# Reading an Antibody Interface on the Protease Prp

The target is the ribosomal processing cysteine protease Prp from Heliobacteriaceae.

Target sequence: MVKVTVYVDERQRILGFQALGHAGAAPRGQDVVCAGVSALTLSAVNGLEHFLGAEATEVSAPKPGNLSCLLRDPLAPEAAQTAQIILETMVLGLQQIAEVYPPFLHVEKRRCVPC

Starting antibody, heavy and light variable domains: VH: EVQLQQSGAELVKPGASVKLSCTASGFDSFIYYVHWVKQRPEQGLEWIGRILVGFDIIKYDPKFQGKATITADTSSNTAYLQLSSLTSEDTAVYYCARNYLLTYWGQGTTLTVSS VL: DIVLTQSQKFMSTSVGDRVSVTCKASQNVKKNLAWYQQKPGQSPKALIYSASYRFSGVPDRFTGSGSGTDFTLTISNVQSEDLAEYFCQQSRNNQWTFGGGTKLEIK

Every structure and every effect on binding described here is a computer prediction; nothing has been measured at the bench.

## The heavy-chain CDR-H1 loop

Problem: Round 1 starts from the parent, meaning the best design so far, with residues counted straight along each chain. Heavy-chain Phe27, in CDR-H1, becomes tryptophan: p.Phe27Trp. Does the larger aromatic ring help?

Solution: Computed binding stays about level, so the parent is kept. Phe27 rests against target Pro114, and Trp27 does the same. One flat, greasy ring probably serves this proline about as well as another.

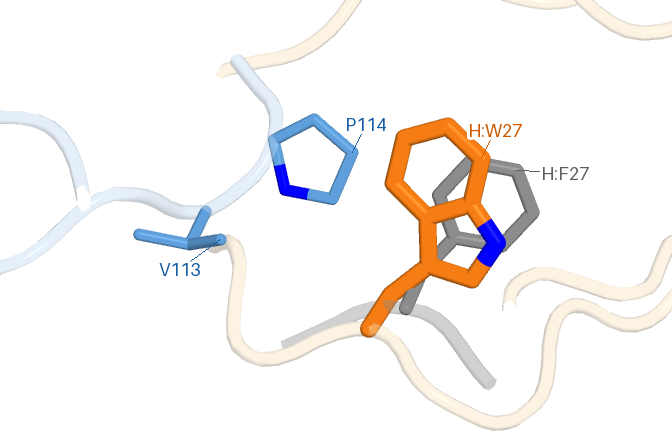
Heavy-chain p.Phe27Trp near target Val113 and Pro114, with the old side chain in gray, the new one in orange and the target in blue. Throughout, dashed lines are the polar contacts of just the one model drawn; the discussion ignores those that don't recur across predictions.

Problem: Round 2 makes the swap p.Ile31Pro in heavy-chain CDR-H1. What does proline do in place of a branched, greasy side chain?

Solution: It outperforms the parent in silico and becomes the new parent. Ile31 sits against target Tyr7 and Leu70, and Pro31 keeps both neighbors, while heavy-chain Phe30 loses its contact with target Arg110. The contact list therefore does not explain the gain. Proline's rigidity may help hold the loop in shape, but that is an inference.

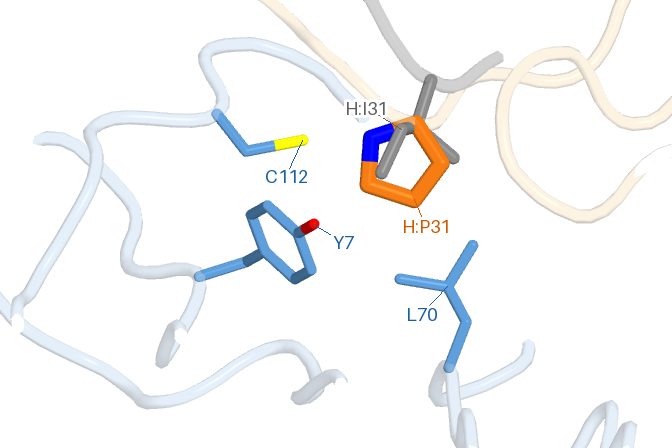
Heavy-chain p.Ile31Pro near target Tyr7, Leu70 and Cys112.

## The heavy-chain CDR-H3 loop

Problem: Round 3 turns to CDR-H3 with heavy-chain p.Tyr100Asn. Can a small polar side chain stand in for tyrosine?

Solution: Computed binding goes down by a large margin, and the parent stays. Tyr100 lies against target Arg72, whereas the model cannot place Asn100 with confidence, so no replacement contact can be read. Asparagine has no aromatic ring to cover the arginine, which probably accounts for much of the loss.

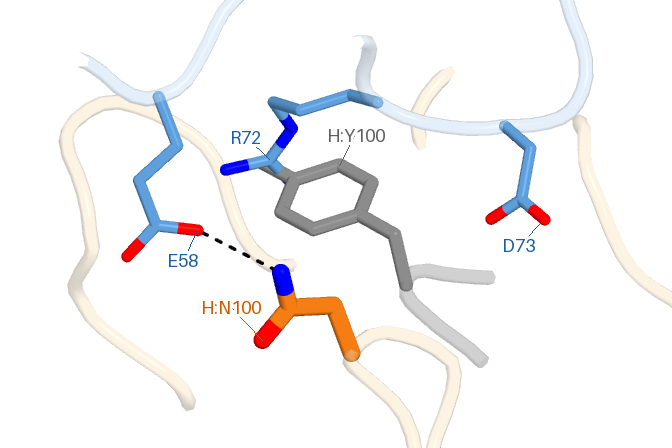
Heavy-chain p.Tyr100Asn near target Glu58, Arg72 and Asp73.

Problem: Round 4 makes two neighboring swaps in CDR-H3, heavy-chain p.Asn99Leu and p.Tyr100Glu. One adds grease, the other a negative charge. How does the pair fare?

Solution: The pair is predicted to destabilize the complex strongly, and it is dropped. Asn99 only grazes target Pro114 and Cys115, while Tyr100 covers Arg72. Neither new side chain is placed confidently. Glutamate's charge is opposite to that of Arg72, but here it evidently does not make up for the changes. The two swaps cannot be blamed separately.

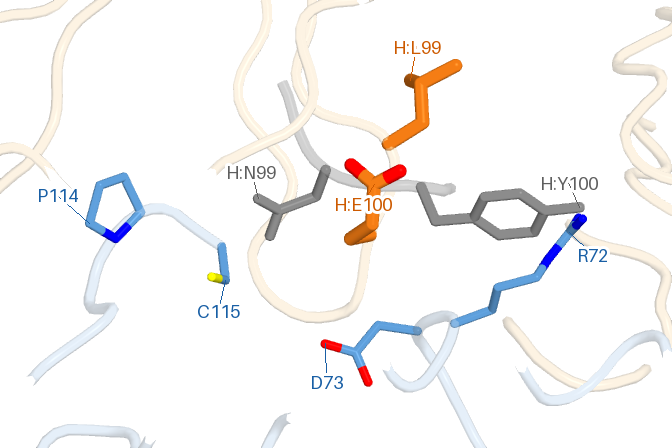
Heavy-chain p.Asn99Leu and p.Tyr100Glu near target Arg72, Asp73, Pro114 and Cys115.

## The light-chain CDR-L1 loop

Problem: Round 5 moves to the light chain, where CDR-L1 takes p.Lys31Asp and p.Asn32Leu together. What do a reversed charge and a greasier neighbor bring?

Solution: Computed binding goes up by a large margin, and the double swap is carried forward. Neither Lys31 nor Asp31 holds a stable contact with the target. Asn32 makes only a marginal contact with target Glu55, while Leu32 settles against it, perhaps because its larger nonpolar side chain covers more of the glutamate's carbon chain. On the heavy chain, Val2 now meets target Pro114 and Phe30 meets Arg110. The round does not show which swap matters more.

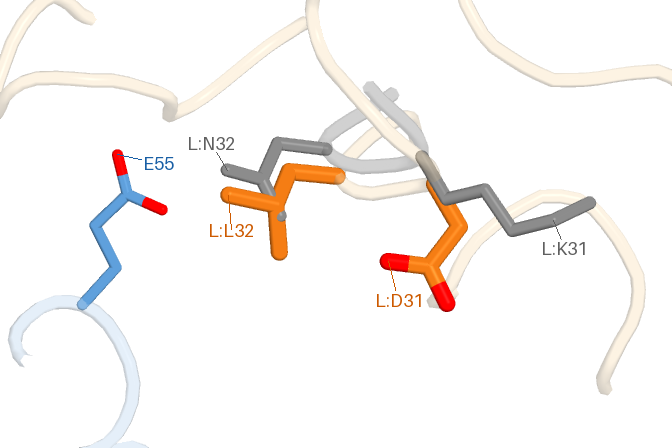
Light-chain p.Lys31Asp and p.Asn32Leu near target Glu55.

## CDR-H3 and CDR-H1 side by side

Problem: Round 6 tries heavy-chain p.Leu102Phe in CDR-H3. Is there room for an aromatic ring here?

Solution: The swap underperforms the parent in silico and is not kept. Residue 102 has no lasting contact with the target in either form, so the effect must be indirect. Elsewhere on the heavy chain, Asp28 loses its packing and salt bridge with target Arg111, and Tyr100 loses a hydrogen bond to Arg72. The bulkier ring may disturb the loop from within.

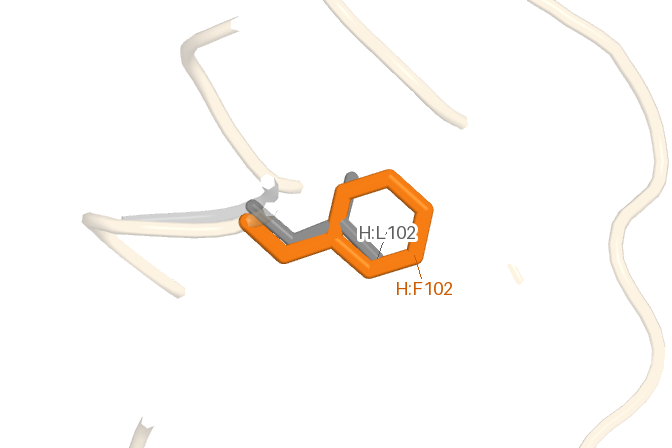
Heavy-chain p.Leu102Phe, with no target residue close enough to be drawn.

Problem: Round 7 replaces a small polar residue of CDR-H1 with a very large one, heavy-chain p.Ser29Trp. What is the result?

Solution: It is predicted to destabilize the complex badly, and the parent stands. Ser29 touches target Cys112, and its side chain hydrogen-bonds to the backbone of Val113 and Pro114. Trp29 reaches Arg110 and Cys112 but makes neither hydrogen bond, and heavy-chain Asp28 loses its contacts with Arg111, salt bridge included. Tryptophan is probably too bulky for a place that suits a small hydroxyl.

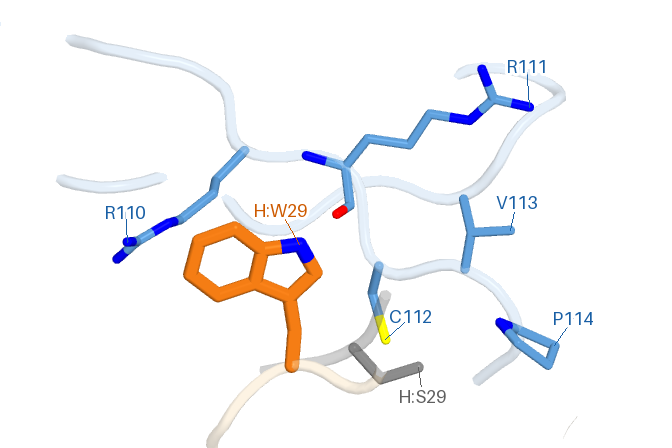
Heavy-chain p.Ser29Trp near target Arg110, Arg111, Cys112, Val113 and Pro114.

## CDR-L3 and its surroundings

Problem: Round 8 pairs heavy-chain p.Thr103Glu, in CDR-H3, with light-chain p.Asn93Ser, in CDR-L3. Does this combination change anything?

Solution: The pair is predicted to stabilize the complex, and it becomes the parent. The contacts give no reason. Position 103 has no durable target contact before or after, and Ser93 gives up the faint touch Asn93 has with target Glu55. Heavy-chain Asp28 also loses packing against Arg111, while Ser29 and Tyr100 lose hydrogen bonds to the Pro114 backbone and to Arg72. Credit cannot be divided between the swaps.

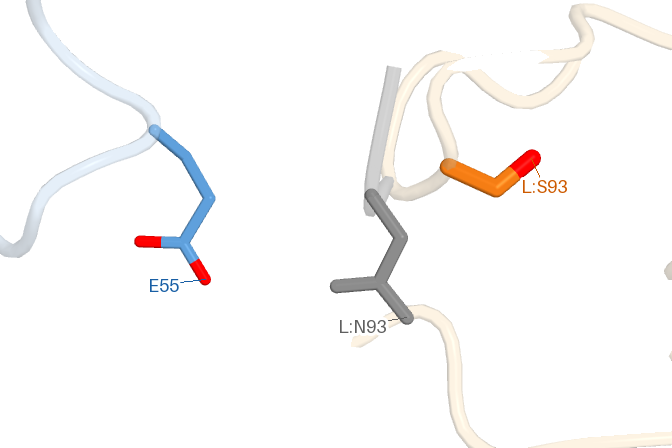
Light-chain p.Asn93Ser near target Glu55.

Problem: Round 9 exchanges one aromatic for a smaller one in CDR-L3, light-chain p.Trp96Phe. What follows?

Solution: Computed binding goes up, and Phe96 is carried forward. Neither ring has a stable contact with the target, but the surroundings change: light-chain Arg92 now lies against target Glu55, light-chain Asn94 hydrogen-bonds to Arg72, and heavy-chain Ser29 regains its hydrogen bond to the Pro114 backbone. The smaller ring may let nearby residues settle better, though this remains an inference.

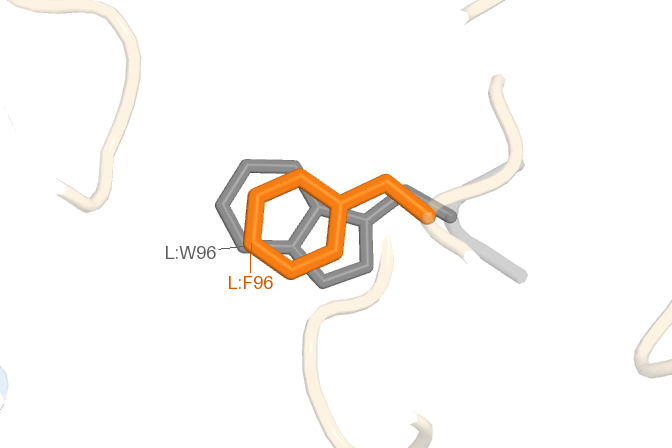
Light-chain p.Trp96Phe, with no target residue close enough to be drawn.

Problem: Round 10 changes a framework residue next to CDR-L2, light-chain p.Tyr49Arg. Can a long, charged side chain replace tyrosine?

Solution: It underperforms the parent in silico by a wide margin and is rejected. Tyr49 lies against target Pro74. Arg49 does too, and even adds a hydrogen bond to the backbone of Leu75. Yet heavy-chain Asp28 loses its salt bridge with Arg111, Ser29 its hydrogen bond to the Pro114 backbone, and Phe55 its contact with Glu58. A charged chain is probably a poorer partner for proline than an aromatic ring, and one added hydrogen bond does not compensate.

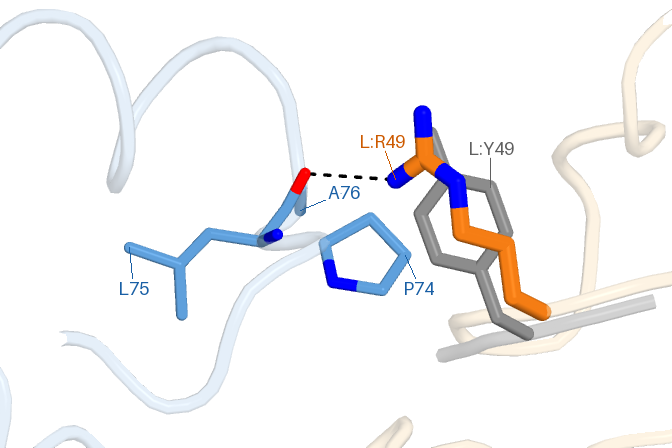
Light-chain p.Tyr49Arg near target Pro74, Leu75 and Ala76.

## The heavy-chain loops together

Problem: Round 11 trims a large side chain in CDR-H1 with heavy-chain p.Tyr33Ser. How much does the ring matter?

Solution: Computed binding goes down sharply, so Tyr33 stays. It hydrogen-bonds to target Glu58 and packs against Leu70, whereas Ser33 holds neither contact, probably because it is too small. Heavy-chain Arg50 gains a salt bridge with Glu58, but Asp28 loses the one with Arg111, and Phe55 pulls away from Glu58.

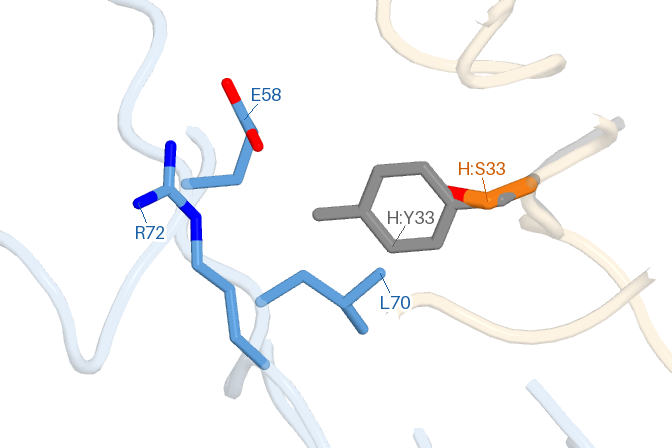
Heavy-chain p.Tyr33Ser near target Glu58, Leu70 and Arg72.

Problem: Round 12 removes a single hydroxyl group from CDR-H3, heavy-chain p.Tyr100Phe. Is it needed?

Solution: The swap holds level with the parent in silico, so the parent is unchanged. Tyr100 both covers target Arg72 and hydrogen-bonds to it; Phe100 keeps only the covering contact. Light-chain Arg92 also loses its packing on Glu55. The aromatic ring probably matters more here than the hydroxyl.

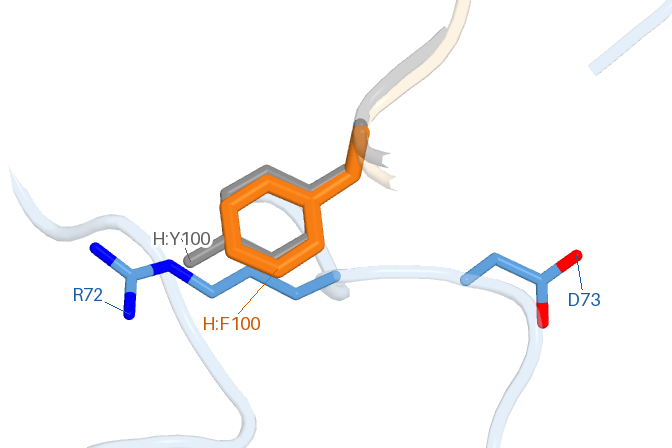
Heavy-chain p.Tyr100Phe near target Arg72 and Asp73.

Problem: Round 13 combines heavy-chain p.Tyr33Trp, in CDR-H1, with p.Asn99Ser, in CDR-H3. Where does the balance fall?

Solution: Computed binding is about unchanged, and the pair is not adopted. Trp33 drops the hydrogen bond to target Glu58 but keeps Leu70, adds Arg72 and Cys115, and gains a backbone-to-backbone hydrogen bond with Cys115. Asn99 hydrogen-bonds to the Cys115 backbone, while Ser99 only brushes that residue. Heavy-chain Tyr32 gains contact with Cys115, and Val2 loses Pro114. Gains and losses may cancel, but the swaps are not tested apart.

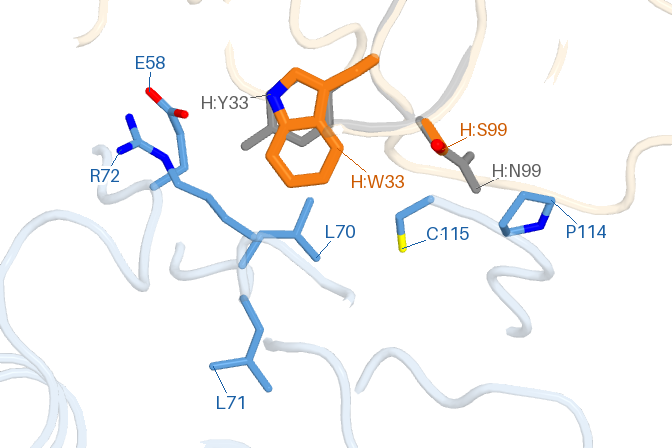
Heavy-chain p.Tyr33Trp and p.Asn99Ser near target Glu58, Leu70, Leu71, Arg72, Pro114 and Cys115.

Problem: Round 14 alters CDR-H1 twice, with heavy-chain p.Gly26Asn and p.Pro31Gly. Does the loop tolerate it?

Solution: The pair is predicted to destabilize the complex strongly and is discarded. Position 26 has only a slight contact, with target Val113 before and Pro114 after. Pro31 packs against Tyr7 and Leu70, but Gly31 keeps just a trace of Leu70. Phe30 moves onto both residues and Tyr33 hydrogen-bonds to Arg72, yet Asp28 loses its salt bridge with Arg111 and Ser29 its contacts with Cys112 and the Pro114 backbone. Glycine's lack of a side chain probably contributes, though the two swaps cannot be separated.

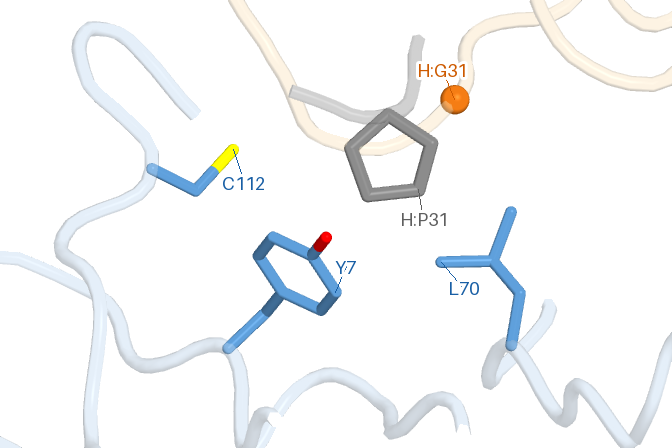
Heavy-chain p.Pro31Gly near target Tyr7, Leu70 and Cys112.

Problem: Round 15 takes a positive charge out of CDR-H2, heavy-chain p.Arg50Phe. Is the charge useful?

Solution: The result is neutral in silico, and the parent remains. Arg50 sits near target Arg72, a pairing of like charges. Phe50 removes it but only skims Glu58. Heavy-chain Lys59 then forms a salt bridge with Glu58 while bringing its own positive charge close to Arg72, and Phe55 loses Glu58. One repulsion may simply replace another.

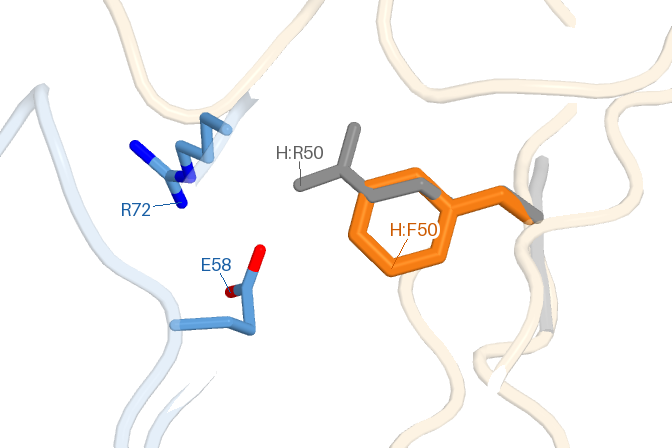
Heavy-chain p.Arg50Phe near target Glu58 and Arg72.

Problem: Round 16 puts an acid in CDR-H1, heavy-chain p.Phe30Glu. Does it suit the arginines nearby?

Solution: Computed binding is again about level, and Phe30 stays. Phe30 packs on target Arg110; Glu30 leaves it, forms no salt bridge and has only a light contact with Tyr7. On the heavy chain, Asp28 gains a side-chain hydrogen bond to the Val113 backbone, Pro31 meets Cys112 and Asn99 meets Pro114, while Ser29 loses Cys112 and the Pro114 backbone. These shifts may offset one another.

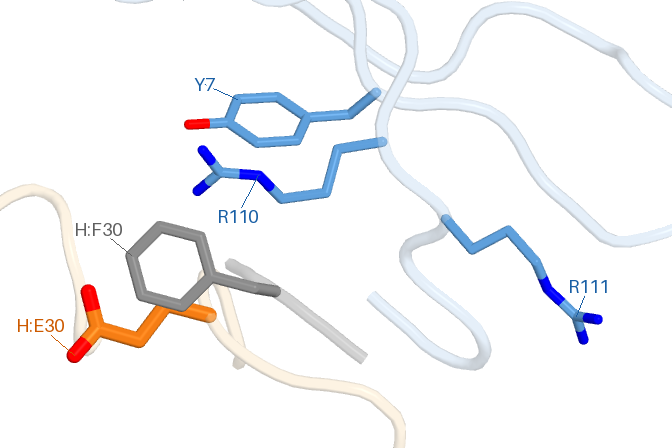
Heavy-chain p.Phe30Glu near target Tyr7, Arg110 and Arg111.

The overall best is the parent established in round 9. It carries heavy-chain p.Ile31Pro and p.Thr103Glu with light-chain p.Lys31Asp, p.Asn32Leu, p.Asn93Ser and p.Trp96Phe, and it outperforms the starting design in silico by a large margin.

Final antibody, heavy and light variable domains: VH: EVQLQQSGAELVKPGASVKLSCTASGFDSFPYYVHWVKQRPEQGLEWIGRILVGFDIIKYDPKFQGKATITADTSSNTAYLQLSSLTSEDTAVYYCARNYLLEYWGQGTTLTVSS VL: DIVLTQSQKFMSTSVGDRVSVTCKASQNVKDLLAWYQQKPGQSPKALIYSASYRFSGVPDRFTGSGSGTDFTLTISNVQSEDLAEYFCQQSRSNQFTFGGGTKLEIK

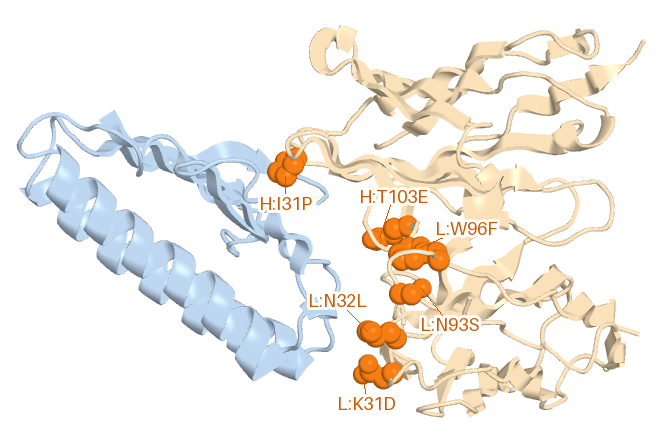
The whole final complex, with the target in pale blue, the antibody in pale orange and the side chains that differ from the start as orange spheres.

## What this target wants from a binder

The predictions favor aromatic side chains at three positions. Heavy-chain residue 100 needs a ring over target Arg72: tyrosine and phenylalanine do equally well, and asparagine fails. Heavy-chain residue 33 needs size against Leu70: serine fails, while tryptophan is tolerated alongside p.Asn99Ser. Light-chain residue 49 favors tyrosine over arginine against Pro74.

Heavy-chain residue 29 should stay small and polar, able to reach the backbone of Val113 and Pro114; tryptophan is to be avoided. At heavy-chain residue 31, proline is favored over isoleucine, and glycine does badly, though only alongside p.Gly26Asn. Heavy-chain residues 27, 30 and 50 are more forgiving of the swaps tried.

Around target Glu55, the light-chain pair Asp31 and Leu32 is strongly favored, with the credit undivided. Light-chain Lys30 and Arg92 form salt bridges with Glu55 in the final model, as heavy-chain Asp28 does with Arg111, but none of the three is itself swapped, so their importance is inferred.

Residues without target contacts count too. The predictions favor phenylalanine over tryptophan at light-chain 96 and leucine over phenylalanine at heavy-chain 102. The benefit of heavy-chain Glu103 with light-chain Ser93 remains unexplained.